# Substitutions in a nanobody designed against FliJ

The target was FliJ, a bacterial protein of the flagellar export apparatus.

Target sequence: MSKLDELKKRERELLYQLEDNGKEKYRTKELIETFEGYDRASHRYQNDLWEAAYQSRYAGQLEETLLQRNQLKNQILENLSYRMDDLKKEKFRLEGDLDAVYYERRKELEREEEKRHGH

The binder was a nanobody, numbered here sequentially along its chain, with no antibody scheme applied.

Starting sequence: QVQLVESGGGLVQAGGSLRLSCAASGSNLSGYAIGWYRQAPGKQRELVAVIDLEGDTMYADSVEGRSTISSDNAKNTVYLQLSSLKPEDTAVYYCNAREYVGGVPDEENRYWGQGTQVTVSS

Predicted complex (target, then binder):
């Protein structure tokens, strides 16, 4: 396999990974938006439940349960945010790698031109 | 068919700041992802910062925390603000515009400016 053929293969691999990255970014963004919608609805139910039960003998147990749910919610949103950040860093790295392949491809084409006109 | 012209380079003391500009003509930059690259003598060109079509920004580790890429669509210009400059930042800085086709960069629609020299003295 020629050097130019190797560079073309590497280019195709990088372009495929960039396409996959874009699909994962879109999917993660949709998950965040969906979860935020769920969170808004849940917040309203939590307020209604607390108003119904805050004077009952179960108020302490209810408060602890609501705090635990809120902690889990925050963990989920934080994890999705980390995934978005990772996808952005991956895209940046892939584009840098692709630029390096384009540079080497240009250099290899110049070397092949020199061989044809050598001497 | 976009033409890019970089400006704002120069000689600066270590610890100083510069704002580089990438002015476009021939087409609106809002359709392109814009990257800033730099190349020191004898070294490979490296990607420094990107602003994509959605306005998301990313930076190389070497300039993270001391650079900001931004755009002014009314002036058809993208800026790279560099601060806390180090001698290692000495290079020719290029801006690049690229179009995406189907979510991937299109090599044929990649445009480069001529570059602007940044020299950081100790």
């Amino acid at each position: 396999m020629s050097k130019l053929d190797e560079l073309k293969k590497r280019e195709r691999e990088l372009l495929y990974q960039l396409e996959d990255n874009g699909k994962e970014k879109y999917r993660t963004k949709e998950l965040i938006e969906t979860f935020e919608g769920y969170d808004r609805a849940s917040h309203r139910y939590q307020n209604d439940l607390w108003e119904a039960a805050y004077q009952s003998r179960y108020a302490g147990q209810l408060e602890e349960t609501l705090l635990q749910r809120n902690q889990l919610k925050n963990q989920i949103l934080e994890n999705l945010s980390y995934r978005m950040d990772d996808l952005k860093k991956e895209k940046f790295r892939l584009e840098g790698d692709l630029d390096a392949v384009y540079y080497e491809r240009r250099k290899e084409l110049e070397r092949e031109e020199e061989k044809r006109h050598g001497h | 068919q976009v033409q890019l012209v970089e400006s704002g380079g120069g000689l600066v003391q270590a610890g100083g700041s510069l704002r580089l500009s990438c002015a476009a003509s021939g087409s609106n930059l809002s359709g392109y992802a814009i990257g800033w690259y730099r190349q020191a003598p004898g070294k490979q060109r490296e990607l420094v910062a990107v602003i994509d079509l959605e306005g998301d920004t990313m930076y190389a580790d070497s300039v993270e925390g001391r650079s900001t890429i931004s755009s002014d669509n009314a002036k058809n210009t993208v800026y790279l603000q560099l601060s806390s400059l180090k001698p290692e930042d000495t290079a020719v800085y290029y801006c690049n515009a690229r179009e995406y086709v189907g979510g991937v960069p299109d090599e044929e629609n990649r445009y480069w400016g001529q570059g602007t020299q940044v020299t950081v003295s100790s």

The site spanned two helical stretches of the target, roughly E11 to K29 and K88 to R105, where charged side chains surrounded L15, L18, F92, L98, Y102 and Y103. Each mutant was made from, and compared with, the best design so far, called the reference. All structures and binding effects were computed, not measured, and may be mistaken.

## 1. D to E at position 56 and E to N at position 107

This double mutant was predicted to be a regression from the reference. In the binder, D56 of CDR2 had formed salt bridges with target K25 and K88, while E107 of CDR3 had rested against target Y102. The mutant could not be placed reliably on the target, and neither substitution could be blamed alone.

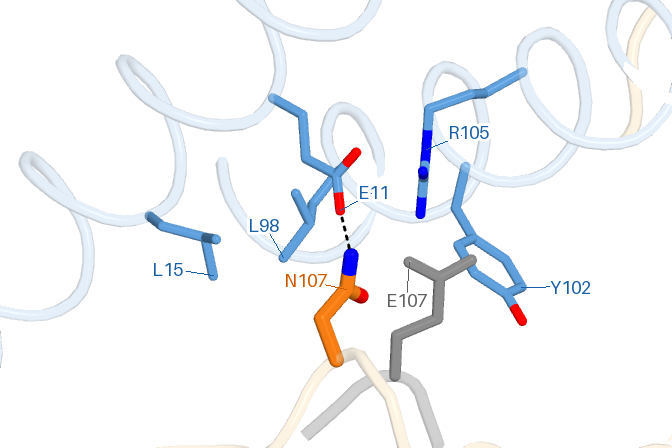
E to N at position 107, with the old side chain gray, the new one orange, and target E11, L15, L98, Y102 and R105 blue. The close-ups each come from a single predicted structure, whose polar contacts are dashed; the discussion ignores those that don't recur across predictions.

## 2. Y to M at position 59

This CDR2 mutant matched the reference in predicted binding. Both side chains only grazed target F92, so the ring probably contributed little. Elsewhere, the modelled bonds to target D99 passed from binder Y37 and R98 to R45, without net benefit.

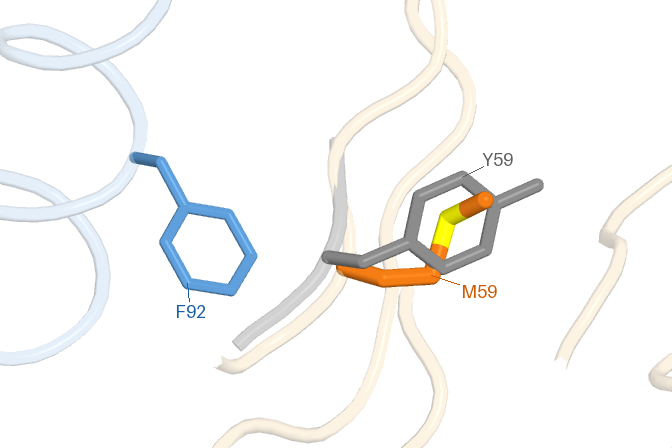
Y to M at position 59, beside target F92.

## 3. M to Q at position 58

This substitution probably made a better binder, according to the model, and was carried forward. Like methionine, glutamine lay against target K88, K89 and F92 from CDR2. Its polar tip may have better suited the flanking lysines. Framework L47 also gained contact with target E95 and G96, and the bonds to D99 shifted as in mutant 2.

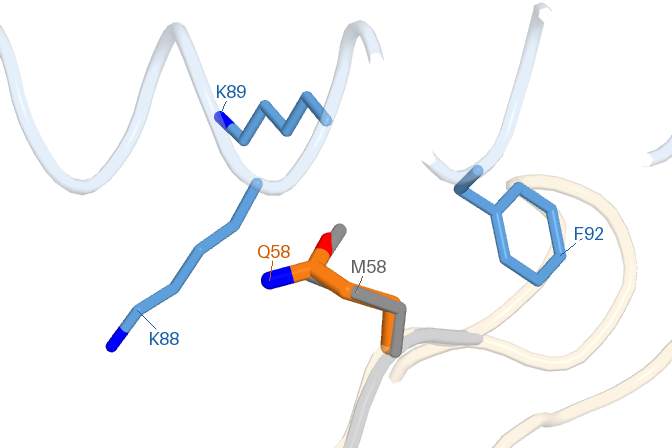
M to Q at position 58, with target K88, K89 and F92.

## 4. D to N at position 56 and R to M at position 98

The predicted outcome was a steep decline in binding. Binder D56 had paired with target K25 and K88, and R98 of CDR3 with target E95. Both substitutions removed a complementary charge, and no dependable complex emerged. Their separate costs remained unknown.

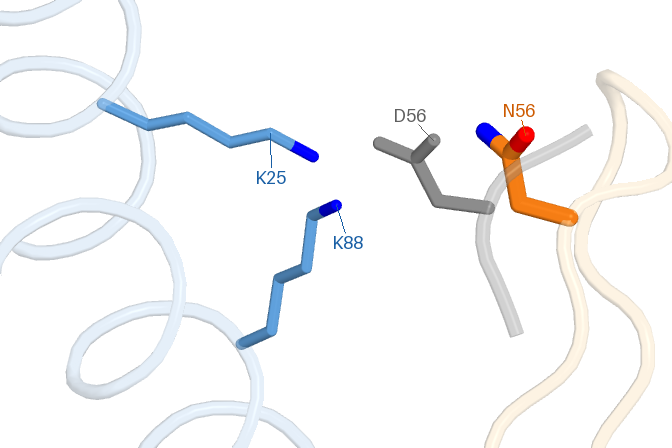
D to N at position 56, with target K25 and K88.

## 5. D to N at position 52

In the model, this substitution severely impaired recognition of the target. D52 of CDR2 had formed a salt bridge with target K25, and the mutant found no convincing binding arrangement. Asparagine is nearly the same shape as aspartate, so the lost negative charge was the likely cause.

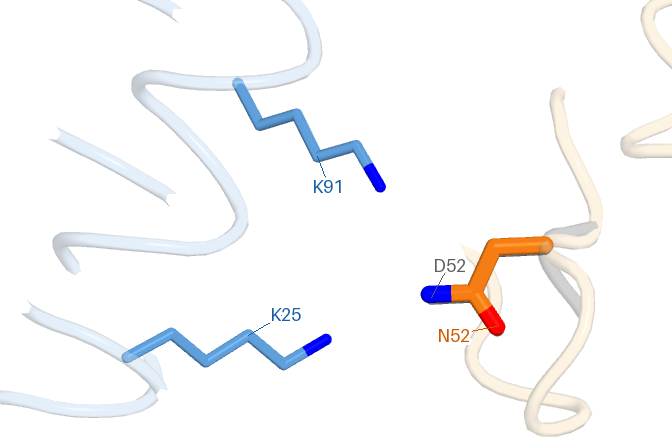
D to N at position 52, overlaid on the earlier design's pose, with target K25 and K91.

## 6. Y to S at position 100 and V to T at position 104

This CDR3 mutant was predicted to bind less favorably than the reference. Binder Y100 had lain against target K91 and hydrogen-bonded to E95, while V104 had touched target E19. Serine shortened one side chain and threonine made the other more polar. Either might have hurt, but the modelled complex was too uncertain to show how.

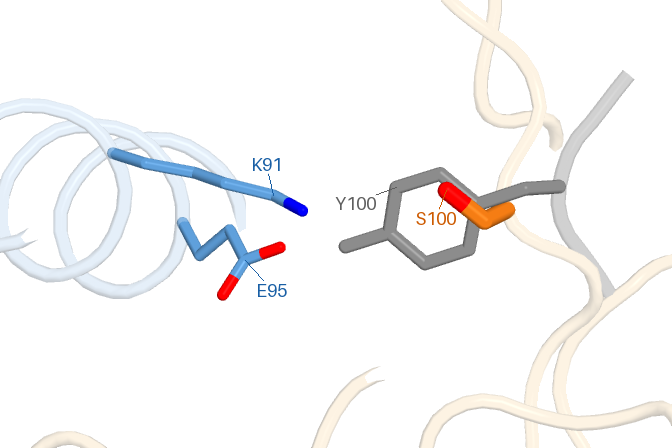
Y to S at position 100, overlaid on the earlier design's pose, with target K91 and E95.

## 7. Q to N at position 58

This mutant was a predicted step back from the reference. Asparagine, one methylene shorter, still met target K88 and F92 but no longer reached K89. Binder L47 also lost contact with target E95. Since methionine and glutamine had both reached K89, side-chain length seemed to matter.

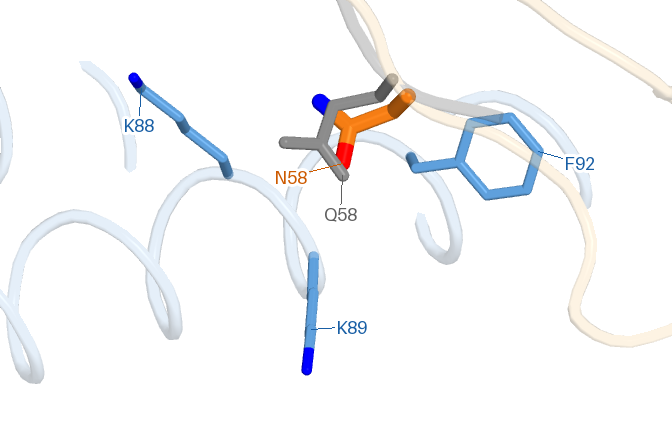
Q to N at position 58, with target K88, K89 and F92.

## 8. Q to Y at position 58

This mutant fell far below the reference in predicted binding. Glutamine had fitted against target K88, K89 and F92, whereas tyrosine gave no trustworthy placement. A broad, rigid ring was probably too bulky for a space that accepted slender, flexible chains.

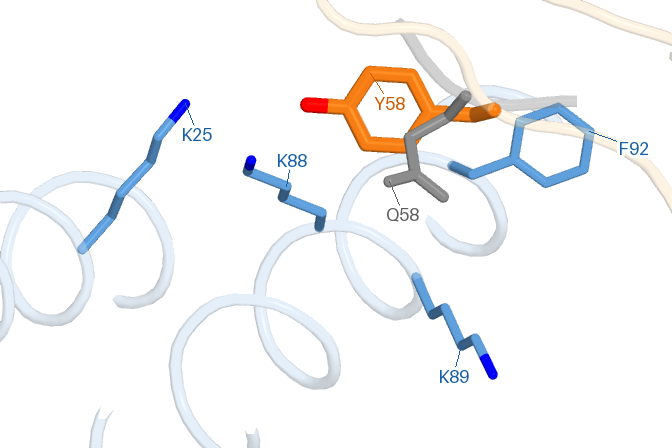
Q to Y at position 58, with target K25, K88, K89 and F92.

## 9. D to Q at position 56

The model indicated a much worse binder. A longer, neutral amide could not reproduce the salt bridges to target K25 and K88, and the docking became uncertain. This single substitution showed that changing D56 could be costly by itself. Glutamate had also fared poorly, hinting that length mattered alongside charge, although mutant 1 carried a second substitution.

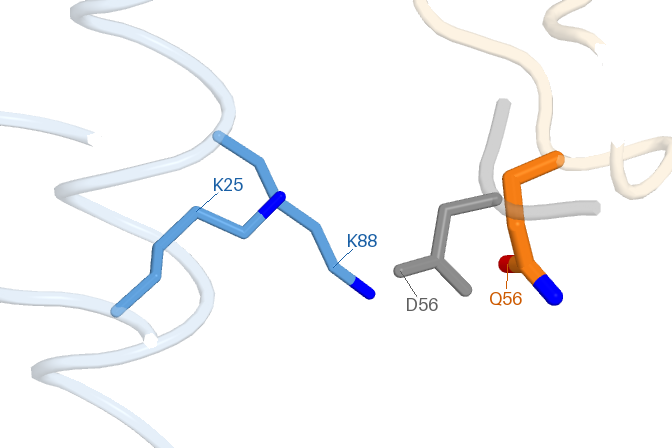
D to Q at position 56, with target K25 and K88.

## 10. A to S at position 33 and G to F at position 103

Predicted binding improved, and both substitutions entered the reference. Position 33, in CDR1, made no lasting target contact as either residue. In CDR3, G103 had only brushed target L18, whereas F103 lay against target G22 and K23. Glycine leaves room on a helix surface for a ring, so F103 was the likelier contributor, although it was never tested alone.

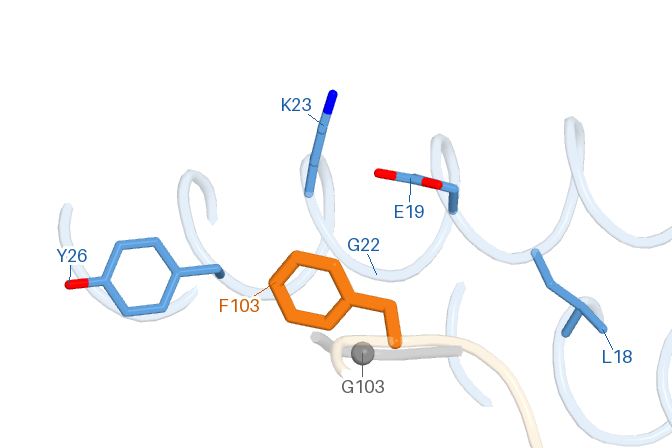
G to F at position 103, with target L18, E19, G22, K23 and Y26.

## 11. R to I at position 110

This CDR3 substitution was predicted to enhance recognition and was kept. Arginine had formed a salt bridge with target D99, whereas isoleucine settled against target Y102. Meanwhile, framework R45 paired with D99, and Q39 hydrogen-bonded to target Y103. The binder apparently gained nonpolar packing while still offering D99 a positive partner.

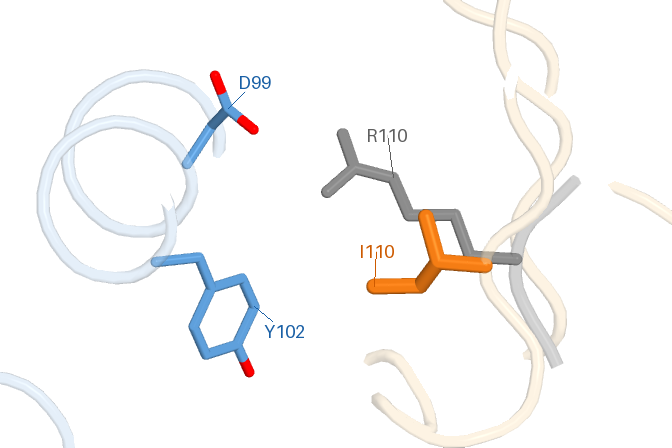
R to I at position 110, with target D99 and Y102.

## 12. E to D at position 54

This CDR2 mutant was computed to bind as favorably as the reference, which was retained. Binder E54 had formed a salt bridge with target K29, and the shorter aspartate held no persistent contact. That pairing seemed dispensable, as solvent-exposed salt bridges often are.

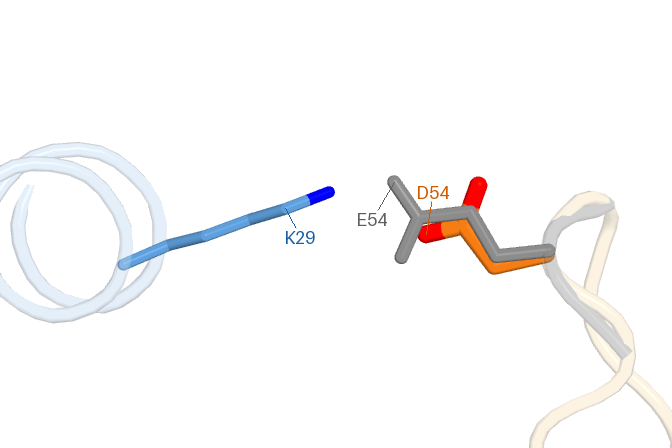
E to D at position 54, with target K29.

## 13. V to R at position 101

The prediction showed no change from the reference. Neither side chain at this CDR3 position engaged the target consistently, so the added charge presumably had nothing to act on.

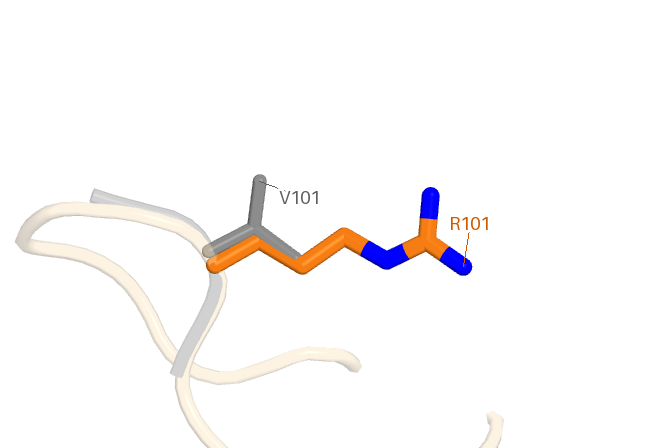
V to R at position 101, with no target residue near enough to draw.

## 14. Y to V at position 59

This mutant equalled the reference in modelled binding. Valine, like tyrosine and methionine before it, made only glancing contact with target F92. The position appeared indifferent to these differences in shape.

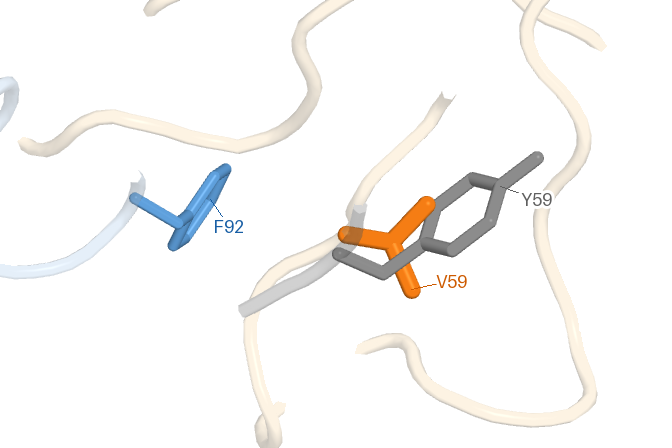
Y to V at position 59, beside target F92.

## 15. N to T at position 28

The model rated this a neutral change. Neither asparagine nor threonine at this CDR1 position held on to the target, consistent with a location outside the interface.

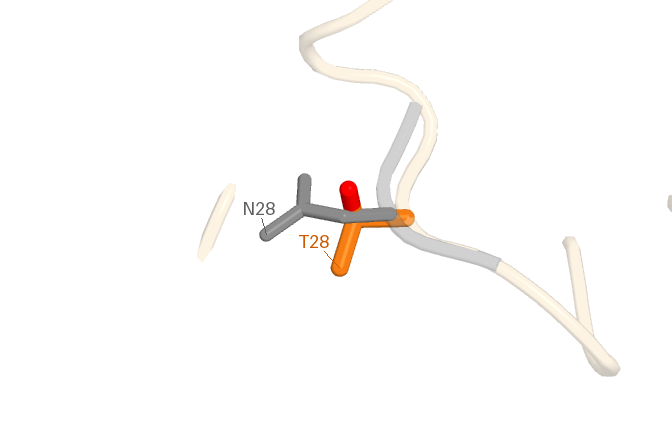
N to T at position 28, with no target residue near enough to draw.

## 16. Y to L at position 100

Predicted binding was essentially unchanged, and the reference stood. Leucine gave up tyrosine's packing against target K91 and its hydrogen bond to E95, so those contacts seemed inessential. The decline in mutant 6 might therefore have come from serine's small size or polarity, or from T104.

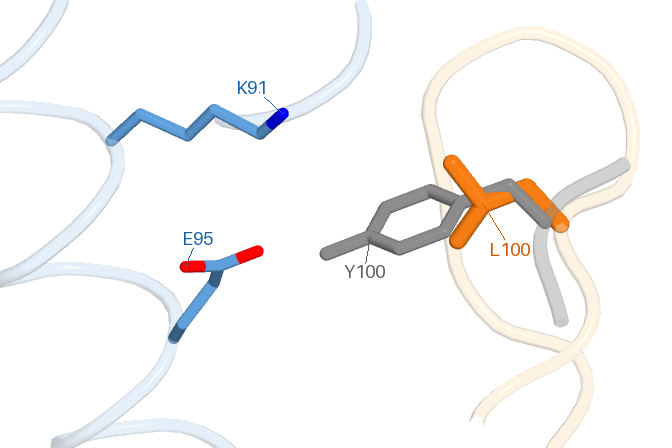
Y to L at position 100, with target K91 and E95.

## The resulting design

The best design was mutant 11, which carried A to S at position 33, M to Q at position 58, G to F at position 103 and R to I at position 110. It was predicted to bind far better than the starting nanobody, with moderate confidence in the modelled interface.

Final sequence: QVQLVESGGGLVQAGGSLRLSCAASGSNLSGYSIGWYRQAPGKQRELVAVIDLEGDTQYADSVEGRSTISSDNAKNTVYLQLSSLKPEDTAVYYCNAREYVGFVPDEENIYWGQGTQVTVSS

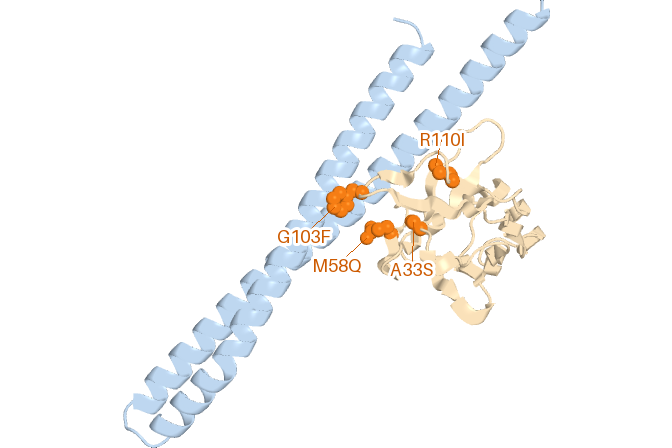
The final complex, with the target pale blue, the binder pale orange and the substituted side chains as orange spheres.

## What the predictions favored

Near target K25, K88 and K91, the predictions favored aspartate at binder positions 52 and 56, although D52 showed no steady contact in the final model. Position 58 called for a long, flexible side chain, best of all glutamine, against target K88, K89 and F92. Binder L47, V50 and A60 also covered F92.

In CDR3, the favored design placed nonpolar residues against the helices: F103 at target E19, G22 and K23, V104 at L15 and L18, P105 at L98, and I110 at Y102. Binder R45 and R98 supplied positive partners for target D99 and E95, though neither was tested alone. Positions 28, 54, 59 and 101 tolerated the substitutions tried, and position 100 tolerated leucine.

The substitutions to avoid were neutral amides at positions 52 and 56, a shorter or aromatic side chain at position 58, and the combination of serine at 100 with threonine at 104.